Nanobody variants against MraZ

The target is the transcriptional regulator MraZ from Gammaproteobacteria.

Target sequence: MLFFRGINSINMDAKGRLAIPKRYRESIAEASENQLVATIDLHSPCLLIYTMDEWEVIERKLMSLPNMDPQARLVQRLLLGHASEMEMDGQGRVLLPSLLREHAKLEKEAILLGQGNKFELWSQEAWDASRPEMLDSASVGDVSESLSSLSL

Starting nanobody, numbered sequentially along the chain: EVQLVESGGGLVQAGGSLRLFCAASGFTGDINVDSWLRQAPGKRREWVALIASEWHIYYADSVKDRFTISRDNAKNTVSLQMNSLKPEDTAIYFCARLVIDLSGEGGTAIFYWGQGTQVTVSS

A model of the two together, with the target as the first chain:
């Protein structure tokens, strides 16, 4: 079931807080009592943000990976090791830890992208640099069409 | 059936270079981590290089600065450029991919392995 969608231009304040767009706030409150988890993305220069209930499912899947394989250890170290819990406050704001802000090179201007069971948080600069490639992949119609027919 | 097929191995003199290729078509998932591993006769298989994206590339200390892993998503290939080869680099080299799907109840984590390609470095 698609949960979050849409592209939002947002601003991060000097302390690293950002306001979640109002249209998502009730769903986040209902799903996880305003609890969110942010981590890094392995494939894009962005952060991933999940509601706590969705994160717990993903966390269990990641912890089940065989620890002896270096690929599994990499995934666990990067995704679980960078995971940070956040709570959305009464004004809909979350505080993003400095380590994650540095990783994604976040500044004042950012893009929050709804992607089903998660958000992607991009710096404006990284988003602008990536957007032409995303559109070209979708318009080519090969692997992208295969993926678009799959549940993500 | 998903398969990984290595190529590019062979015999090379110490100090020389080789480029290995891994054909890896049809793989999709939320997380895709490609790697090269190697196994010398009588030794454990050891990892050599890992790539999840251009931002997450890692090397074993023994090959750092000599080997370069890269991935071409348009061609569905993973390659390993091996420079300044040493006799101790002699091994069977394997391509591997971890595919993780985190979506829904249908999520899976699958490892795919190639058959390997021999690299022999003569002194």
């Amino acid at each position: 079931m698609l949960f979050f969608r849409g592209i939002n231009s947002i601003n991060m304040d000097a302390k690293g807080r950002l306001a979640i767009p109002k249209r998502y706030r009730e769903s986040i409150a209902e799903a996880s009592e305003n609890q969110l988890v942010a981590t890094i993305d392995l494939h894009s220069p962005c952060l991933l943000i999940y509601t706590m209930d969705e994160w717990e499912v993903i966390e269990r899947k990641l912890m089940s990976l065989p620890n002896m394989d270096p690929q599994a250890r990499l995934v666990q170290r990067l995704l679980l090791g960078h995971a940070s819990e956040m709570e959305m406050d009464g004004q809909g704001r979350v505080l993003l830890p400095s380590l994650l802000r540095e990783h994604a090179k976040l500044e004042k201007e950012a893009i929050l992208l709804g992607q089903g069971n998660k958000f992607e948080l991009w710096s404006q600069e990284a988003w602008d640099a990536s957007r032409p490639e995303m559109l070209d992949s979708a318009s080519v119609g090969d692997v992208s069409e295969s993926l678009s027919s799959l549940s993500l | 059936e998903v398969q990984l097929v290595e190529s590019g191995g062979g015999l090379v003199q110490a100090g020389g270079s080789l480029r290995l290729f891994c054909a890896a078509s049809g793989f999709t998932g939320d997380i895709n981590v490609d790697s090269w591993l190697r196994q010398a006769p009588g030794k454990r298989r050891e990892w050599v290089a890992l790539i999840a994206s251009e931002w997450h590339i890692y090397y074993a200390d023994s090959v750092k600065d000599r080997f370069t892993i890269s991935r071409d998503n348009a061609k569905n290939t993973v390659s390993l450029q091996m420079n300044s080869l040493k006799p101790e680099d002699t091994a069977i080299y394997f391509c591997a991919r971890l595919v993780i799907d985190l979506s829904g109840e249908g999520g899976t984590a699958i490892f795919y392995w190639g058959q390997g390609t021999q690299v022999t470095v003569s002194s």

All structures and binding effects here come from computation rather than measurement.

Step 1. Does the A52I variant lose or gain affinity relative to the starting nanobody? Prediction: It gains affinity. In CDR2, alanine makes a backbone hydrogen bond to target H43, while isoleucine instead packs against target L42. Binder N32 also loses its bond to H43, and binder S35 its packing against target Q71, so the new hydrophobic contact seems to outweigh several losses. This variant becomes the working design.

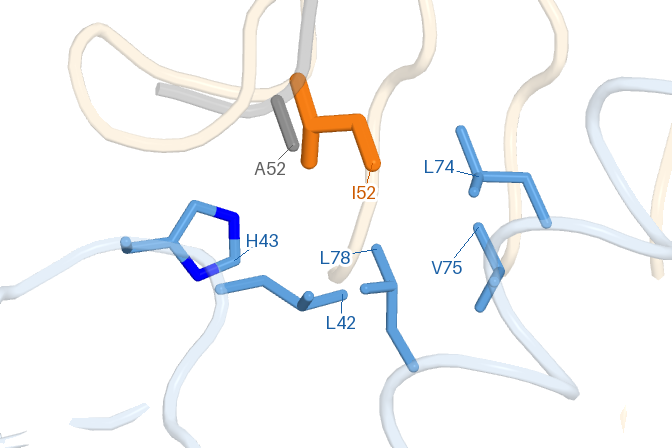
A52I, with the old side chain in gray, the new one in orange, and target L42, H43, L74, V75 and L78 in blue. In every panel, a dashed line is a polar contact in that particular model; the text counts only contacts that most of the models share.

Step 2. What does G26K/T28L/L98I/L102I do to binding? Prediction: It weakens binding. Neither CDR1 position, 26 or 28, has a stable contact before or after. In CDR3, I98 keeps target Q71 but loses A72, while I102 retains leucine's contacts with target K61 and L62. Binder F111 also slips off Q71. Thinner packing there may be the cost, though no single mutation can be blamed. The working design stays.

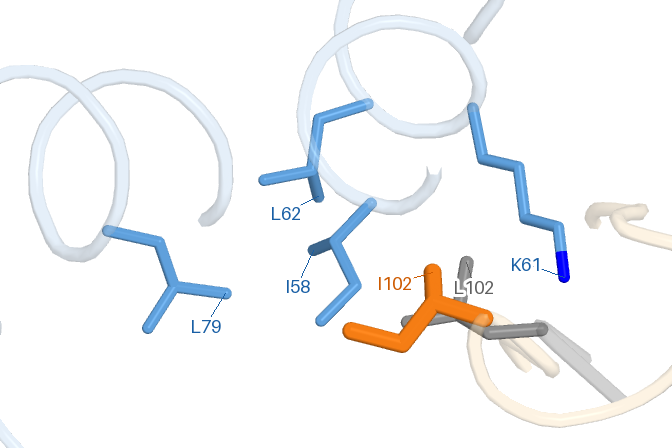
L102I beside target I58, K61, L62 and L79.

Step 3. Does G26E/L50V improve binding to the target? Prediction: No, binding is neither better nor worse. Position 26 still has no lasting contact. In CDR2, L50 rests against target Q71 and L74, whereas the shorter valine only grazes L74. Binder I52 picks up packing against L74, which may compensate. Neither mutation is kept.

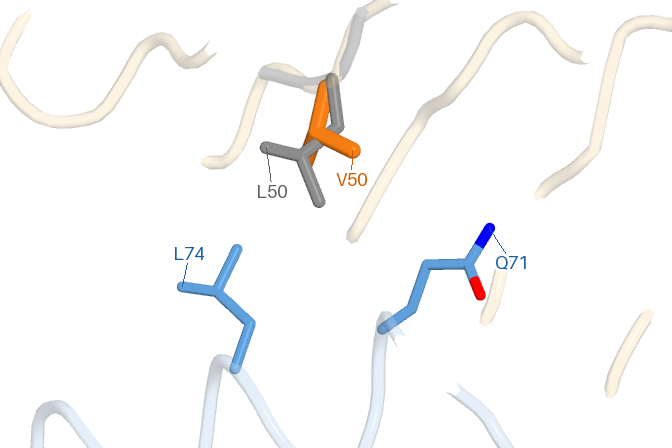
L50V with target Q71 and L74.

Step 4. Suppose V33W/L102F is introduced. What happens to binding? Prediction: It probably weakens sharply. In the working design, V33 in CDR1 sits against target Q71, and L102 in CDR3 against target K61 and L62. The variant cannot be placed reliably, so its contacts are unknown. One or both aromatic rings may be too bulky for these sites, and the pair is dropped.

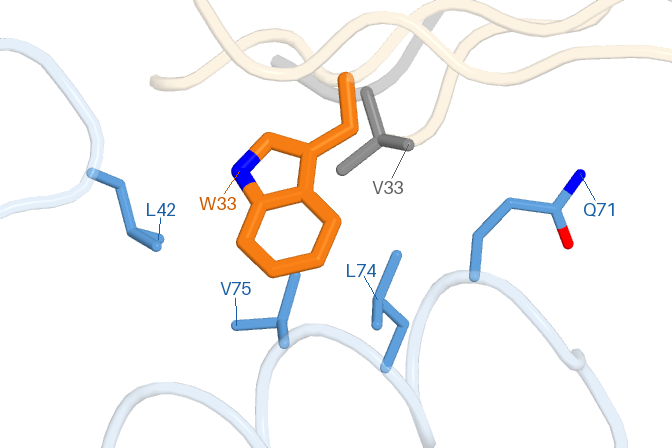
V33W laid onto the working design's pose, near target L42, Q71, L74 and V75.

Step 5. Is affinity lost or gained with S53D? Prediction: A great deal is lost. In CDR2, serine hydrogen-bonds to the backbone of target L42 and packs against H43. Aspartate only packs against L42. Binder I52 gains target L74, but binder H56 and Y58 lose target L42 and L78, respectively. A larger, charged group may fit poorly so close to the target backbone. Serine stays.

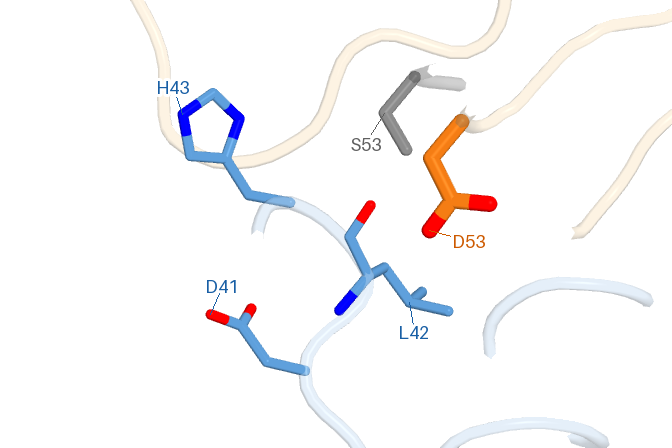
S53D next to target D41, L42 and H43.

Step 6. What does S35L/H56F do to binding? Prediction: Nothing notable; binding holds steady. In CDR1, leucine replaces serine's hydrogen bond to target Q71 with packing. In CDR2, phenylalanine gives up histidine's bond to the backbone of target D41, keeps L42 and adds I40, L78 and H103, while binder Y58 loses L78. The extra nonpolar contact may just offset the lost hydrogen bonds. The working design is unchanged.

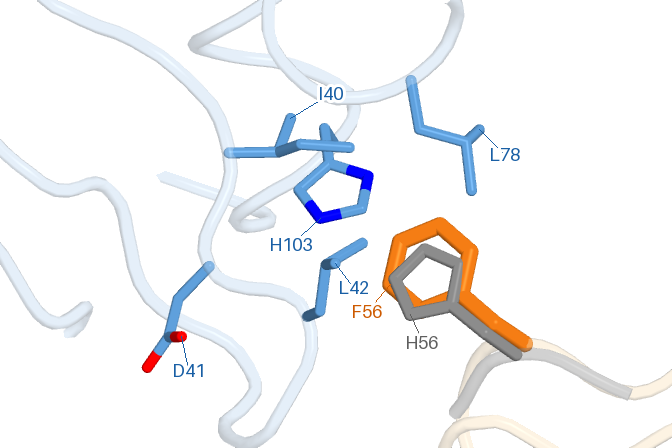
H56F among target I40, D41, L42, L78 and H103.

Step 7. Is I31L/Y58F an improvement? Prediction: No, it is a regression. In CDR1, I31 bridges target L42 and V75, while leucine keeps L42 but trades V75 for H43. In CDR2, F58 lies against target L74 and L78 just as tyrosine does. Losing V75 is a plausible cause, although the missing tyrosine hydroxyl cannot be ruled out. Both mutations are left behind.

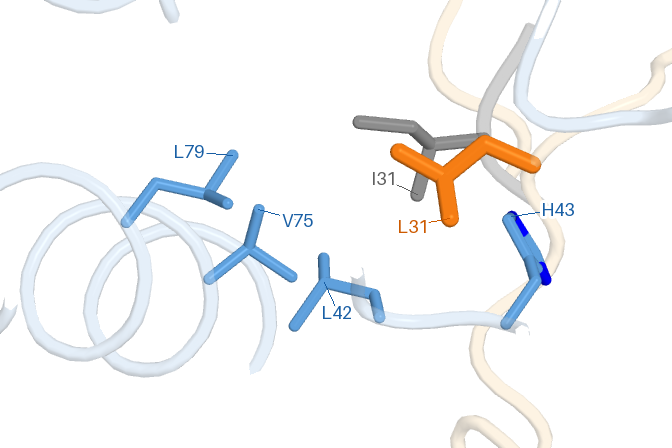
I31L with target L42, H43, V75 and L79.

Step 8. Suppose the binder carries G26T/T28N/V33L/A109V. How does binding respond? Prediction: It probably weakens. Positions 26 and 28 still form no stable contacts, and L33 keeps valine's contact with target Q71. In CDR3, V109 adds target L65 to alanine's contact with P66. However, binder Y58 loses target L78, and binder F111 loses target D69 and Q71. The larger side chains may nudge other parts of the interface out of place. The set is not kept.

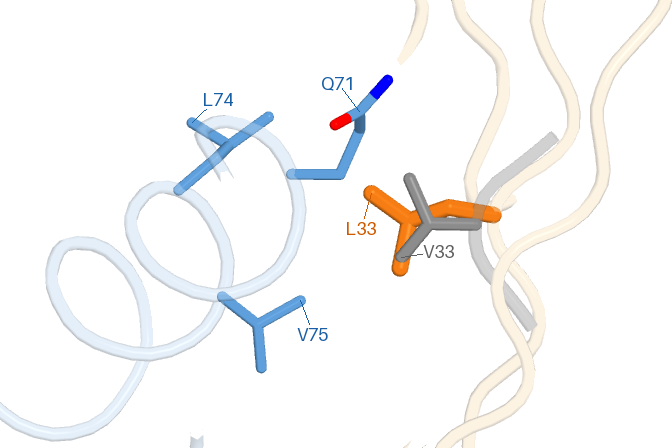
V33L beside target Q71, L74 and V75.

Step 9. Does E105D lose or gain affinity relative to the working design? Prediction: Neither gain nor loss. This CDR3 residue only brushes target K61, whether glutamate or aspartate. Shortening a peripheral side chain while keeping its charge presumably changes little. Glutamate stays.

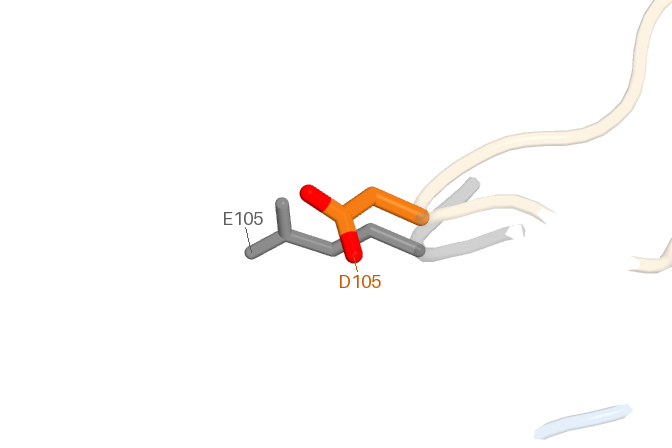
E105D, with no target residue near enough to be drawn.

Step 10. What does S35N/G106R do to binding? Prediction: It strengthens binding. Asparagine keeps serine's hydrogen bond to target Q71 and also packs against it, whereas leucine in step 6 offers packing alone. In CDR3, G106 lightly touches target K61, and arginine lightly touches both K61 and S64. The fuller contact between the N35 and Q71 amides is an appealing explanation, but the two mutations are not tested separately. Both join the working design.

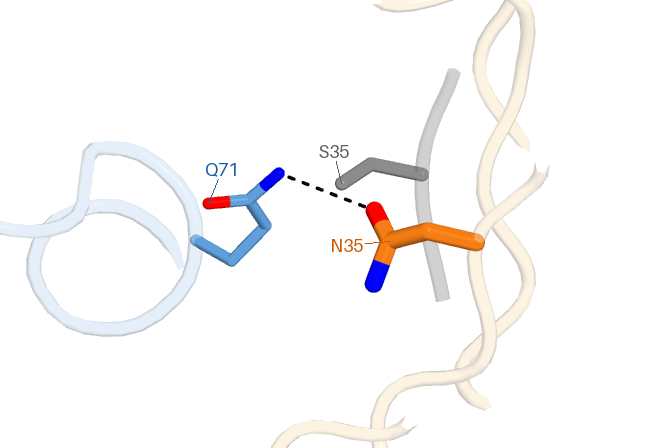
S35N with target Q71.

Step 11. Does S53N represent an improvement in binding? Prediction: No, binding gets worse. Asparagine preserves the hydrogen bond to the backbone of target L42 but loses serine's packing against H43. Binder D30 gains a backbone bond to H43, while binder H56 comes off L42. Together with step 5, this suggests that size matters here even without a charge. The mutation is discarded.

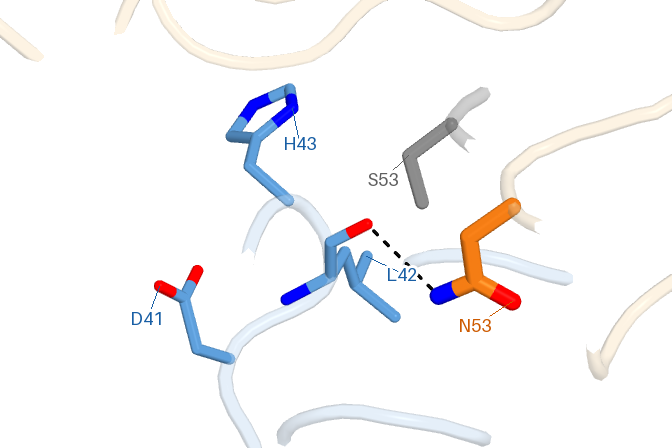
S53N next to target D41, L42 and H43.

Step 12. If E54N/F111M is introduced, what happens to binding? Prediction: Probably little change at all. In CDR2, E54 lies near the similarly charged target E133, and asparagine removes that pairing without forming a stable contact. In CDR3, methionine keeps phenylalanine's contact with target D69 but loses Q71. Less repulsion may balance less packing, or both may be minor. Neither mutation is carried forward.

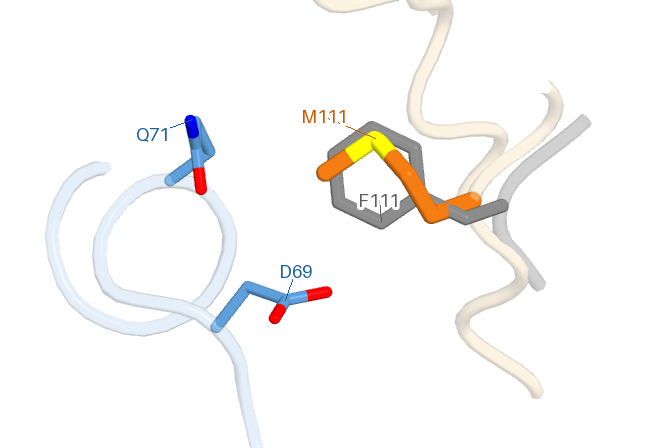
F111M beside target D69 and Q71.

Step 13. Does the L102E variant lose or gain affinity? Prediction: It loses heavily. Glutamate keeps leucine's backbone hydrogen bond to target K61 and its packing against K61 and L62, so the contacts alone do not explain the drop. A likely reason is the cost of pulling a charged group out of water and setting it against a nonpolar patch of helix. Leucine stays.

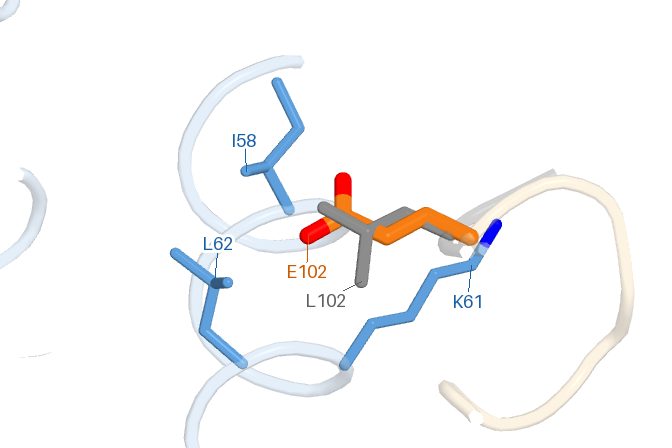
L102E with target I58, K61 and L62.

Step 14. What effect does W55R have on binding? Prediction: Nothing notable. In CDR2, tryptophan lies along target loop residues H43, S44 and P45. Arginine keeps P45 and hydrogen-bonds to the backbone of target H103, but brings its positive charge near target K105. Binder N32 and I52 gain backbone bonds to H43, I52 reaches target L74, and binder H56 loses target L42. The gains and losses appear to cancel, and tryptophan is retained.

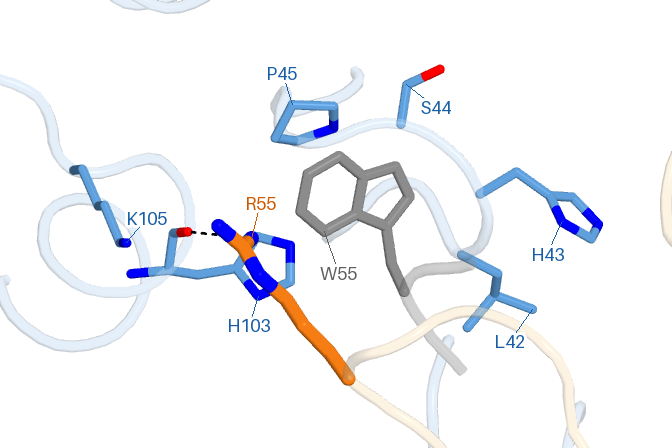
W55R among target L42, H43, S44, P45, H103 and K105.

Step 15. Does S53G/L98Y/G104R/G107P improve binding to the target? Prediction: Yes, it is an improvement. Y98 keeps leucine's packing against target Q71 and A72 and adds both packing and a hydrogen bond to D69. P107 settles against target K61, where glycine only skims K61, S64 and L65, and R104 preserves a backbone bond to K61. G53 gives up serine's hydrogen bond and has only faint contact with target L42 and H43. Elsewhere, binder N32 regains its backbone bond to H43, binder I52 adds target L74, and binder F111 loses D69. Tyrosine's reach, a stiffer CDR3 and extra room at position 53 could each contribute, but none is isolated. All four enter the working design.

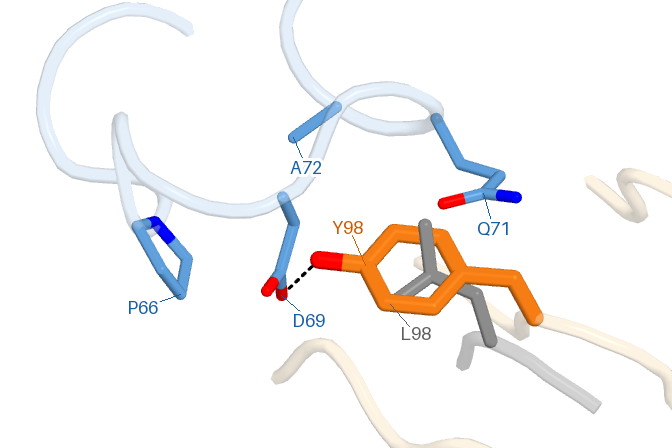
L98Y beside target P66, D69, Q71 and A72.

Step 16. Suppose I31V/N32Q/N35S/I52F is introduced. What becomes of binding? Prediction: It probably weakens greatly. In the working design, I31 and I52 cover target L42, V75 and L74, while N32 and N35 hydrogen-bond to target H43 and Q71, respectively. The variant yields no trustworthy arrangement with the target, so any explanation is tentative. Phenylalanine may crowd its site while valine and serine provide less contact. The working design stands.

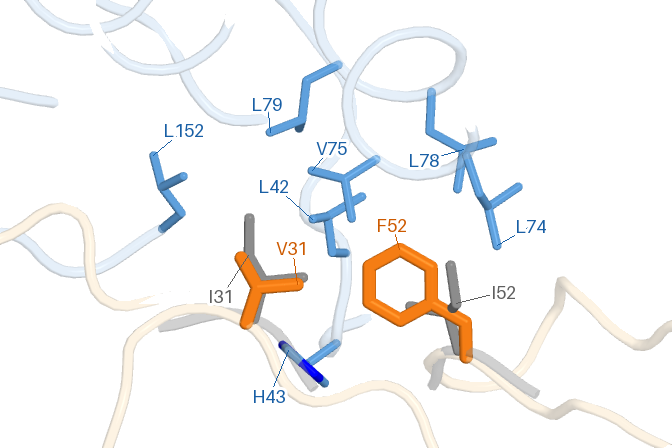
I52F and I31V with target L42, H43, L74, V75, L78, L79 and L152.

The best design overall comes from step 15 and carries S35N/A52I/S53G/L98Y/G104R/G106R/G107P. It is predicted to bind far better than the starting nanobody, and its interface is modelled with confidence.

Final sequence: EVQLVESGGGLVQAGGSLRLFCAASGFTGDINVDNWLRQAPGKRREWVALIIGEWHIYYADSVKDRFTISRDNAKNTVSLQMNSLKPEDTAIYFCARYVIDLSRERPTAIFYWGQGTQVTVSS

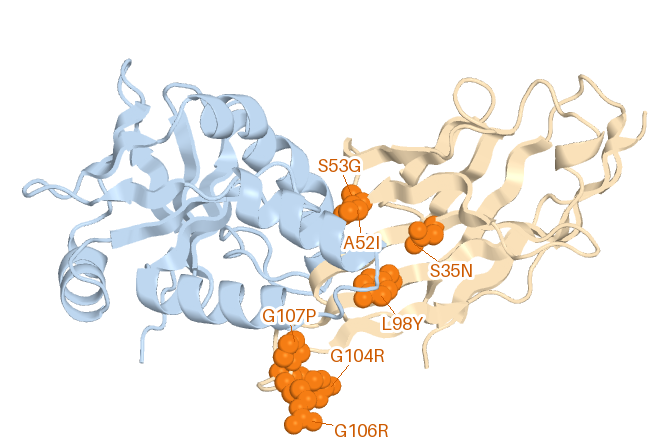
The whole final complex, with MraZ in pale blue, the nanobody in pale orange and the side chains that differ from the start as orange spheres.

What does MraZ want from a binder? The predictions favor hydrophobic cover for target L42, L74, V75 and L78, supplied by binder I31, L50, I52 and H56. Isoleucine at position 52 is the one gain traced to a single mutation. Around target D69 and Q71, they favor designs whose side chains both pack and hydrogen-bond, as binder N35 and Y98 do, although each arrives with other mutations. Along target K61, L62 and L65, the favored design uses nonpolar I100, L102 and P107, with backbone hydrogen bonds from positions 102 and 104.

The predictions argue against a negative charge at binder position 102 and against aspartate or asparagine at 53, where a small residue seems to fit best. Both variants that enlarge V33 also fare worse, though neither changes it alone. Substitutions tried at binder positions 50, 54, 55, 56, 105 and 111 appear tolerated but bring no net benefit. Extra contact does not guarantee better predicted binding, particularly when it costs a hydrogen bond or packing elsewhere.